# Side-chain replacements in a minibinder against an addiction module antidote protein

The target is the addiction module antidote protein from Roseobacteraceae.

Target sequence: MRLPNSNDILSIAPDAVGDFIMQHASEKTLSRLVKGLNEDLLEGDETASAMAERALGHLGLMVRG

Starting binder: SKSKLNNLALLFRSLGDKFEKDKDKIKERYKEAGEEKKFEKDEKLFKELGAYGKDEKALEKYVKKVSSRKIISIIASLLEVIDN

A model of the two together, with the target as the first chain:
Amino acid sequence: MRLPNSNDILSIAPDAVGDFIMQHASEKTLSRLVKGLNEDLLEGDETASAMAERALGHLGLMVRG
Amino acid sequence: SKSKLNNLALLFRSLGDKFEKDKDKIKERYKEAGEEKKFEKDEKLFKELGAYGKDEKALEKYVKKVSSRKIISIIASLLEVIDN
């Protein structure tokens, strides 16, 4: 029900990331999840930004994680 | 372990496919908002990313040319179109 945060995303096994992405796309929640991570990356404090960068990298959406 | 580009390719293909499936409905939303020129711009972007999702070498070139921050911003914007 609630959107995963950066820590939740980093806990996803690498081989389950693709299914995670497609599940949120099918539930139409992926835009809110990515938008939240992007906001943390750009506007968060150092900790929030670093965690969001790691989470986006883990999802494969940031090639320089 | 999966390549980082595999997940991005999957997402890009999904964006392109969902856009084409719902194109008429999406176009009507832009028209009702008075944003027909923006639709033309976004349509090109959906198609471009969809093509990168189907062409591994083109995707590799794209991610070298465009910063990850810009790619994520584009993804967030286009997902908003599809998710609504």
């Amino acid at each position: 029900m609630r959107l995963p945060n950066s820590n939740d995303i980093l806990s996803i096994a690498p081989d389950a990331v693709g299914d995670f992405i497609m599940q949120h796309a099918s539930e139409k929640t992926l835009s809110r999840l990515v938008k939240g991570l992007n906001e943390d990356l750009l506007e968060g404090d150092e900790t929030a930004s670093a965690m969001a960068e790691r989470a986006l990298g883990h999802l494969g959406l940031m090639v320089r994680g | 372990s999966k390549s980082k580009l595999n997940n991005l390719a999957l997402l890009f293909r999904s964006l392109g496919d969902k856009f084409e499936k719902d194109k008429d409905k999406i176009k009507e939303r832009y028209k009702e908002a008075g944003e027909e020129k923006k639709f033309e711009k976004d349509e090109k972007l959906f198609k471009e990313l969809g093509a990168y999702g189907k062409d591994e070498k083109a995707l590799e070139k794209y991610v070298k040319k465009v910063s990850s921050r810009k790619i994520i911003s584009i993804i967030a914007s286009l997902l908003e179109v599809i998710d609504n």

Every structure and binding outcome here is a computed prediction, not a measurement.

## Trial 1: L11W

L11W, in the binder's first helix, scores above the starting design and becomes the running best. Leucine touches only target Leu61, whereas tryptophan also reaches Ile21, Leu30, Val34 and Leu59 and hydrogen-bonds to the Leu59 backbone. The indole probably suits this patch because it offers a broad nonpolar face with a donor at its edge.

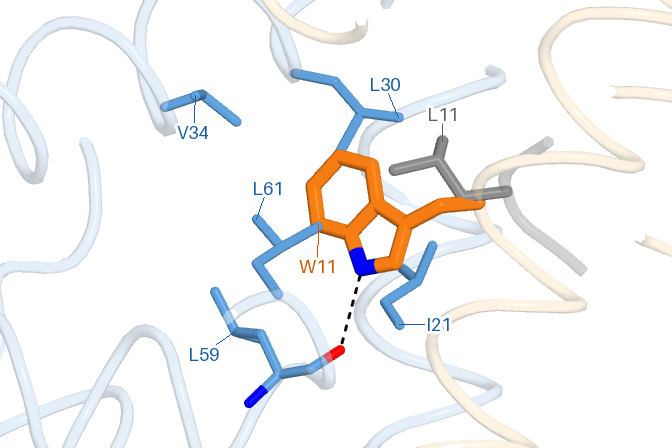
L11W beside target Ile21, Leu30, Val34, Leu59 and Leu61, with the old side chain gray, the new one orange and target residues blue. Throughout, dashed lines are the polar contacts of just the one model drawn; the discussion ignores those that don't recur across predictions.

## Trial 2: N7V/S68V

N7V/S68V scores far below the running best and is dropped. Binder Asn7, in helix 1, hydrogen-bonds to the backbone of target His58, and Ser68, in helix 4, to that of target Val63. With both valines, the binder cannot be placed reliably. A valine side chain can form neither bond, which may be why, but the two replacements cannot be judged separately.

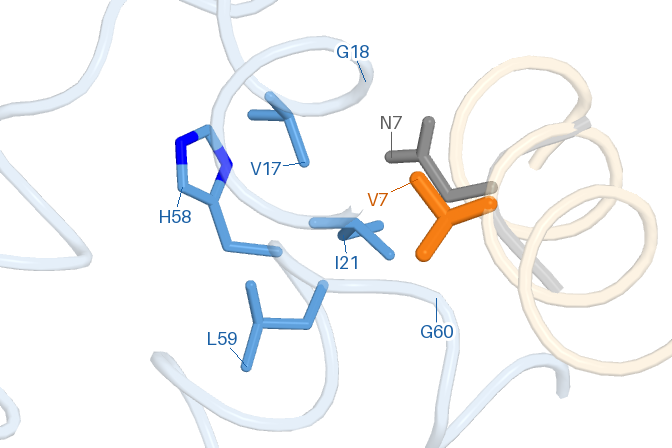
N7V near target Val17, His58 and Leu59, with the variant superimposed on the earlier pose.

## Trial 3: E80L

E80L, in helix 4, is predicted to be harmless but no help, so Glu80 stays. The glutamate hydrogen-bonds to target Ser31, which leucine merely grazes. Binder Asp83 picks up a bond to that serine, perhaps making up for the loss.

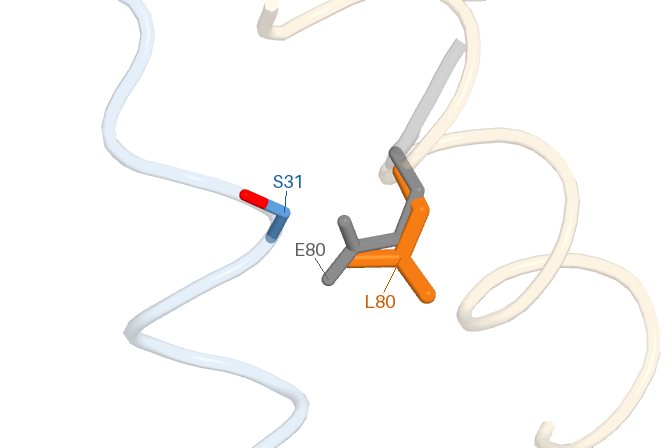
E80L next to target Ser31.

## Trial 4: S68D

S68D scores about level with the running best and is not carried forward. Aspartate keeps serine's contact with target Met62 and its bond to the Val63 backbone, adding contact and a backbone bond with Arg64. A short polar side chain seems to fit here, though the extra contacts bring no evident advantage.

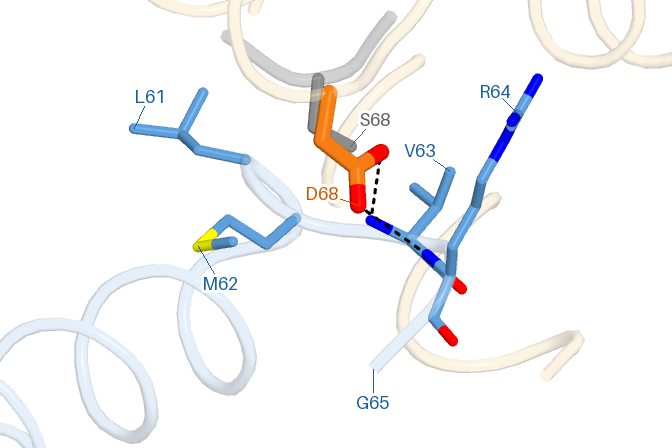
S68D along the target segment from Leu61 to Gly65.

## Trial 5: N7Q

N7Q is predicted to be harmful, and Asn7 remains. Asparagine rests against target Val17 and Leu59 while bonding to the His58 backbone; glutamine engages Gly60 instead. Binder Leu10 and Trp11 also lose their packing against target Gly18 and Leu59, respectively. The amide is the same, so the extra methylene probably puts it out of register.

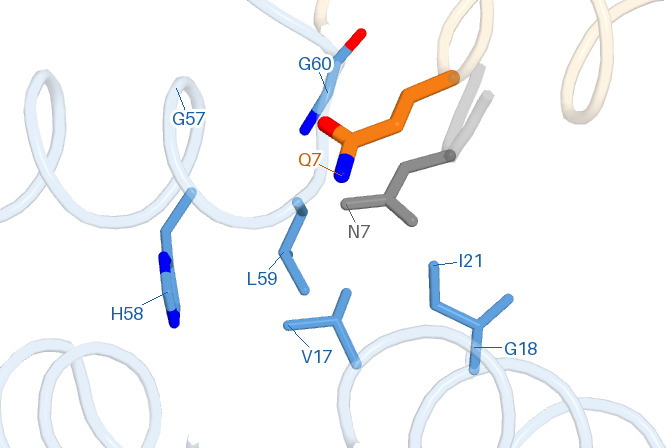
N7Q among target Val17, His58, Leu59 and Gly60.

## Trial 6: I72V

With I72V, in helix 4, the design scores below the running best, which keeps Ile72. Both side chains touch target Leu61, and binder Ile75 now does too, so the contacts do not explain the decline. Valine may simply fill this nonpolar space less completely.

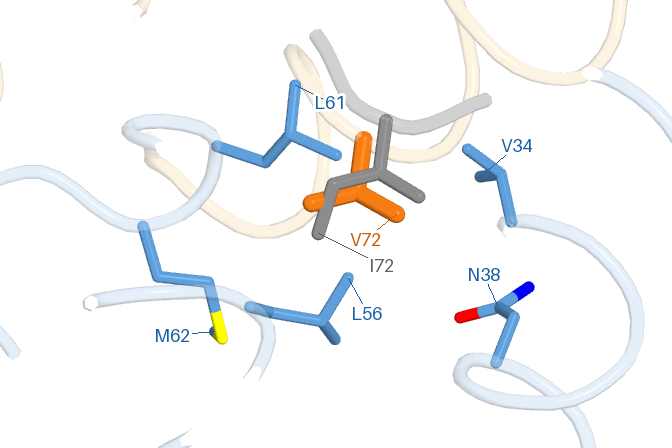
I72V with target Val34, Asn38, Leu56, Leu61 and Met62.

## Trial 7: S68W

S68W is predicted to be very harmful and is discarded. Serine lies against target Met62 and bonds to the Val63 backbone, while the tryptophan variant yields no dependable model of the complex. A large ring is probably hard to accommodate so near the target's main chain.

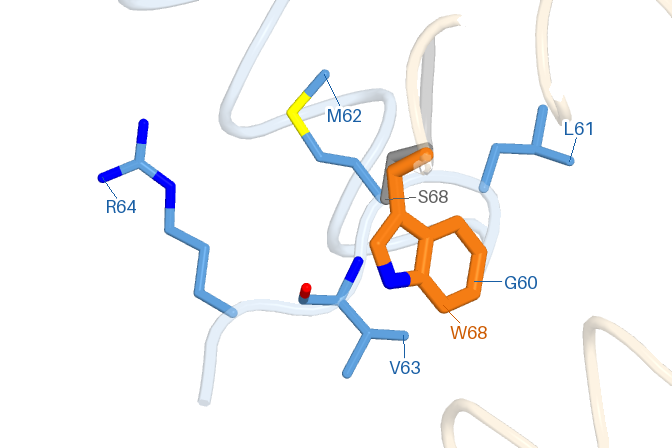
S68W beside the target loop from Gly60 to Arg64.

## Trial 8: K4S/L10Y

K4S/L10Y, both in helix 1, scores below the running best, and neither replacement is kept. Ser4 touches target Val63 where Lys4 touches Gly57. Leu10 sits on target Gly18 and Ile21, but Tyr10 finds no lasting partner, and binder Asn7 loses its hold on target Val17, His58 and Leu59. Either replacement could be unsettling this end of the helix.

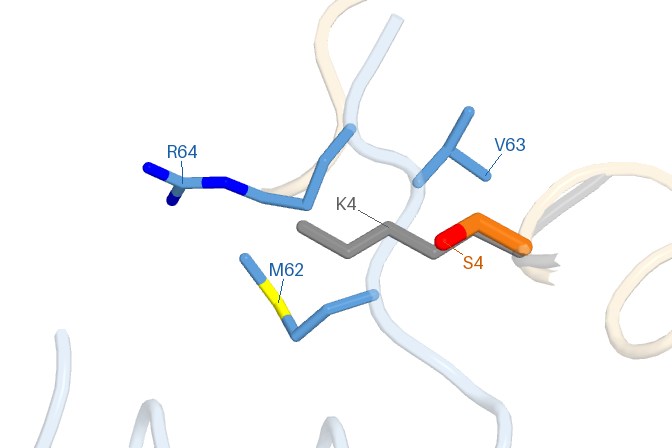
K4S near target Met62, Val63 and Arg64, with the old binder superimposed on the new pose.

## Trial 9: K4L

K4L scores far below the running best, so Lys4 stays. Lysine lies against target Gly57, whereas leucine only skims Gly57, His58 and Gly60, and binder Asn7 loses its bond to the His58 backbone. The target's helix ends here, and its exposed main chain probably prefers a polar neighbor to a branched hydrocarbon.

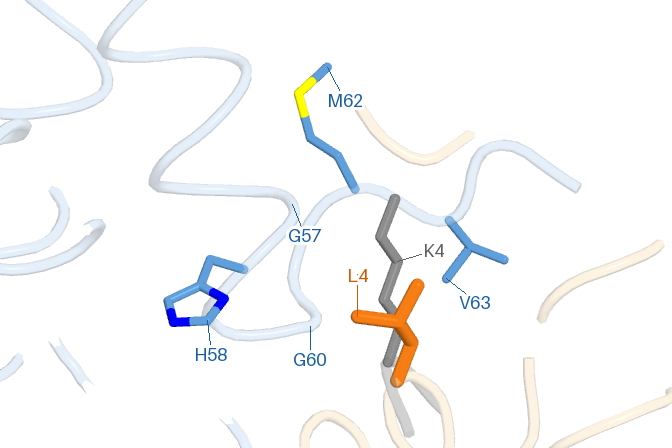
K4L beside target Gly57, His58 and Gly60.

## Trial 10: L10A

L10A is predicted to do substantial harm and is set aside. Leucine spans target Gly18 and Ile21, but alanine reaches only Ile21. Glycine leaves a hollow on a helix surface, and a methyl group is likely too small to fill it.

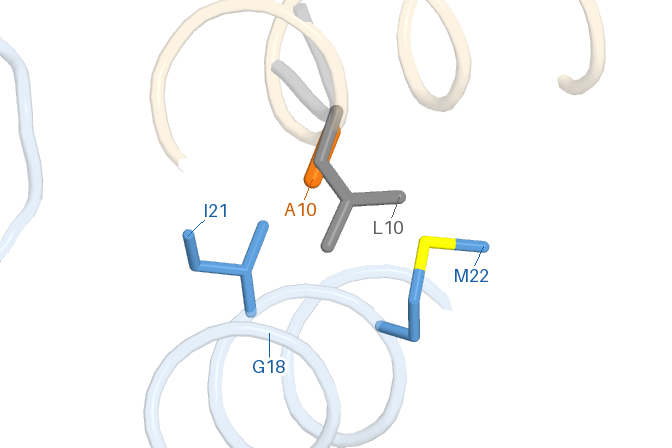
L10A opposite target Gly18, Ile21 and Met22.

## Trial 11: L8V/D83T

L8V/D83T scores far below the running best and is not retained. In helix 1, Leu8 touches target Val63, while Val8 has no consistent contact. At the end of helix 4, Asp83 bonds to the backbone of target Leu30 and Ser31, while Thr83 only touches Leu30. The binder also shifts, losing contacts at Lys4 and Asn7. The missing carboxylate is a plausible cause, but its effect is not isolated.

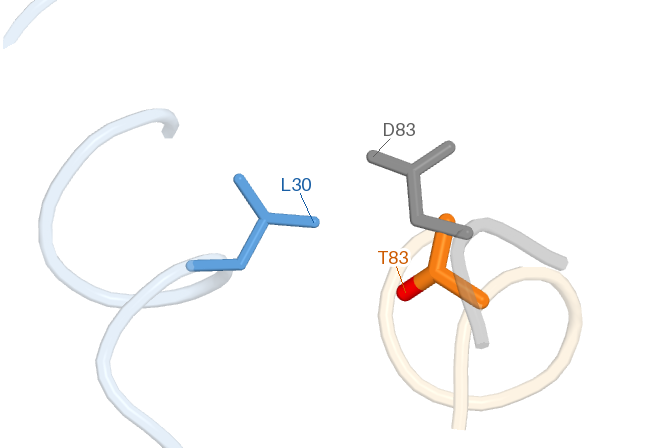
D83T beside target Leu30, with the old binder overlaid on the new pose.

## Trial 12: S68L

S68L is predicted to be severely harmful, leaving Ser68 in place. Serine's contacts with target Met62 and Val63 give way to a complex too uncertain to interpret. Leucine thus behaves like tryptophan and the valine pair, while aspartate is tolerated. That pattern suggests a need for a small side chain able to hydrogen-bond to the target's backbone.

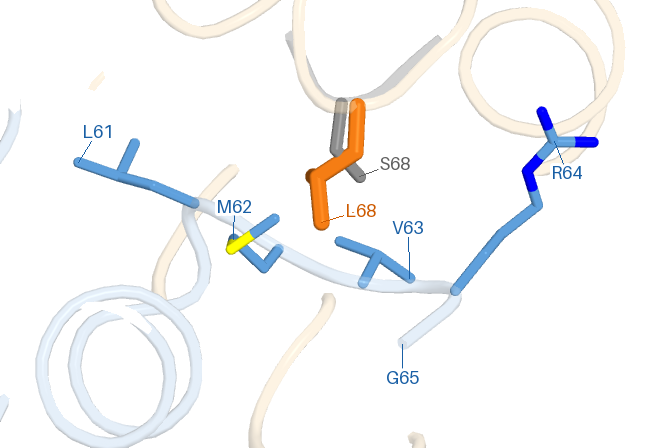
S68L near target Met62, Val63 and Arg64, with the variant overlaid on the earlier pose.

## Trial 13: K4Q/D83E

K4Q/D83E scores far above the running best, and both replacements are carried forward. Gln4 retains lysine's contact with target Gly57, touches Val63, and adds bonds to the Gly57 and Met62 backbone. Glu83 keeps aspartate's bonds to the backbone of target Leu30 and Ser31 and extends them to Thr29.

Those last residues begin a target helix, where free backbone NH groups welcome a carboxylate, so the longer acid may make a better cap. Both replacements add plausible interactions, and the credit belongs to the pair.

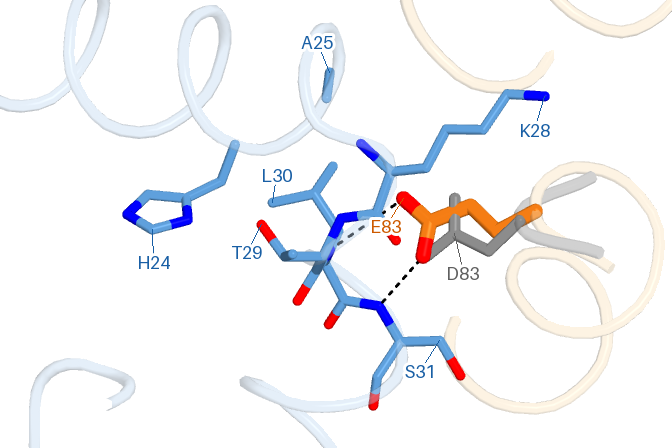
D83E with target Lys28, Thr29, Leu30 and Ser31.

## Trial 14: I75V

I75V, in helix 4, is predicted to make little difference, and Ile75 stays. Isoleucine only brushes target Leu61; valine settles against it, and binder Leu8 gains contact with target Gly60 and Leu61. Unlike position 72, this position tolerates the shorter side chain, perhaps because it is more peripheral.

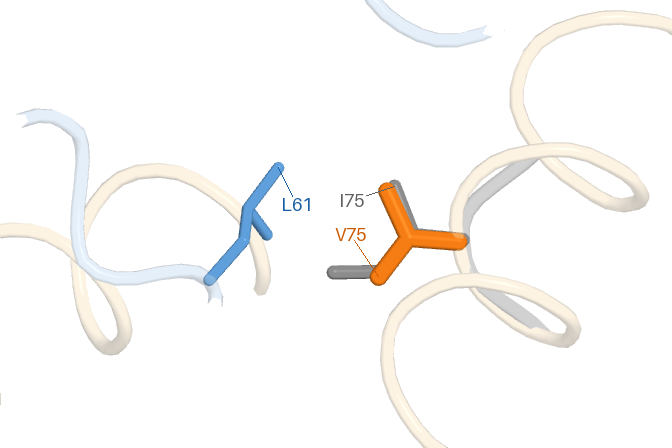
I75V next to target Leu61.

## Trial 15: S14I

S14I, in helix 1, is predicted to be helpful and joins the running best. Serine hardly reaches target Ala25, whereas isoleucine nestles against Met22, Ala25 and Leu30, probably extending the nonpolar patch beside binder Trp11. Binder Lys18 also comes to rest on target Ala25 and is no longer close to target Lys28, which may ease charge repulsion.

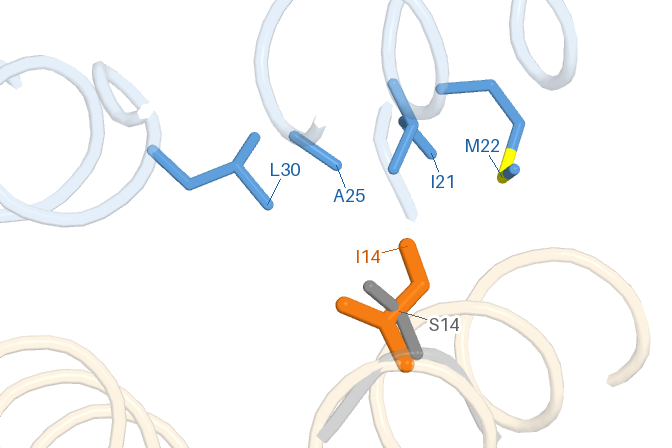
S14I among target Ile21, Met22, Ala25 and Leu30.

## Trial 16: L79T/E83F

With L79T/E83F, both in helix 4, the design scores far below the running best and is dropped. Thr79 keeps leucine's contacts with target Leu30 and Ser31 but loses Val34. Phe83 touches target Ala25, Lys28 and Leu30 but makes none of glutamate's backbone bonds, and binder Ile14 loses target Leu30. Thinner nonpolar packing and an uncapped helix could each contribute.

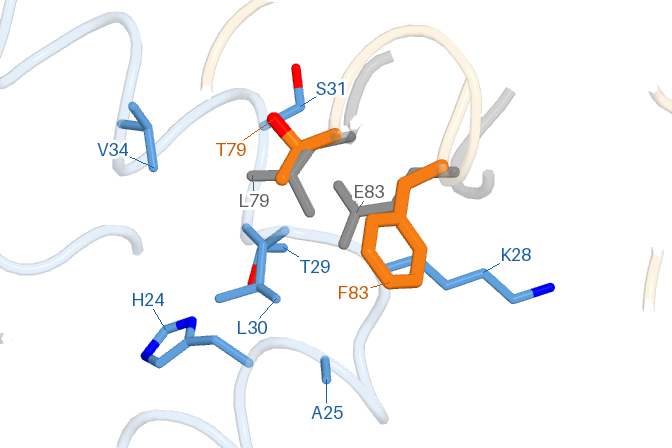
L79T/E83F with target Ala25, Lys28, Leu30, Ser31 and Val34.

## Trial 17: E80I/E83D

E80I/E83D is predicted to be harmful, so both glutamates remain. In the running best, Glu80 forms a salt bridge with target Lys35; Ile80 just grazes Ser31. Asp83 still bonds to the backbone of target Leu30 and Ser31 but misses Thr29. The harmless E80L hints that the shorter acid is responsible, although Glu80 has no salt bridge to lose in that trial, so the question stays open.

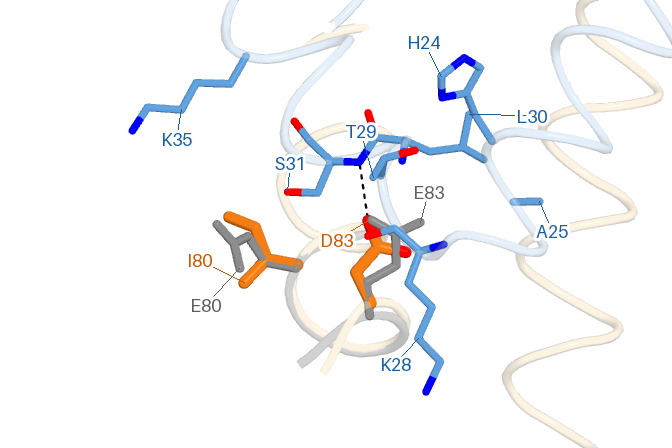
E80I/E83D near target Thr29, Leu30, Ser31 and Lys35.

## Trial 18: W11I

W11I scores about even with the running best, which retains Trp11. Isoleucine keeps target Ile21 and Leu61 but gives up Leu30, Val34 and Leu59, including the backbone bond. The contacts do not readily explain why this costs so little. Isoleucine may fit better than the original leucine, or the replacements adopted since may make the indole less important.

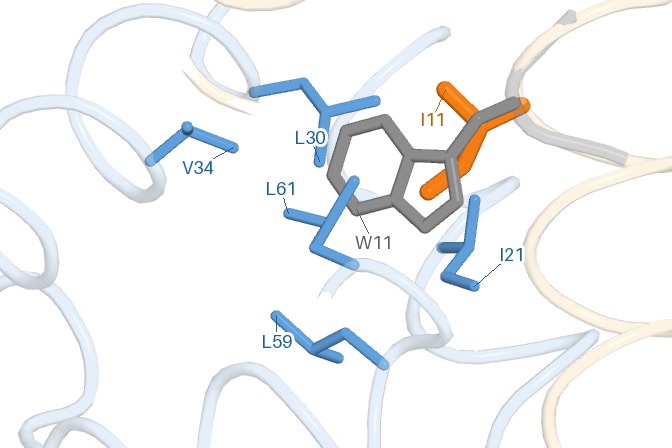
W11I among target Ile21, Leu30, Val34, Leu59 and Leu61.

## The overall best design

The best design carries K4Q/L11W/S14I/D83E. It scores far above the start, and its interface is predicted with confidence.

Final binder: SKSQLNNLALWFRILGDKFEKDKDKIKERYKEAGEEKKFEKDEKLFKELGAYGKDEKALEKYVKKVSSRKIISIIASLLEVIEN

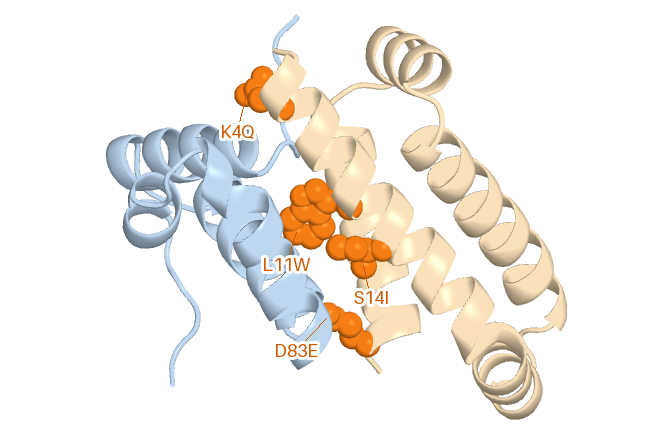
The final complex, with the target pale blue, the binder pale orange and the K4Q/L11W/S14I/D83E side chains as orange spheres.

## What this target wants from a binder

The predictions favor a nonpolar center built from binder helices 1 and 4. Leu10 covers target Gly18, Ile21 and Met22, and Ile14 covers Met22, Ala25 and Leu30. Position 11 suits a hydrophobic side chain reaching target Ile21 and Leu61, with tryptophan and isoleucine comparable in the final setting. Binder Ile72 meets target Leu56 and Leu61, and binder Leu79 meets Leu30, Ser31 and Val34. Shortening position 10 or 72 is disfavored, whereas position 75 accepts valine.

Around that center, the predictions favor polar side chains of suitable length to hydrogen-bond with the target's backbone: Gln4, Asn7 and serine or aspartate at 68 along target Gly57 to Arg64, and Glu83 at target Thr29 to Ser31. The gain from Gln4 and Glu83 is seen only jointly. Binder Glu80 pairs with target Lys35, though an earlier design tolerates leucine there.

The clearest things to avoid, by these predictions, are leucine at 4, the longer amide at 7 and bulky nonpolar side chains at 68. Removing the acid at 83 also looks costly, although that evidence comes only from paired replacements.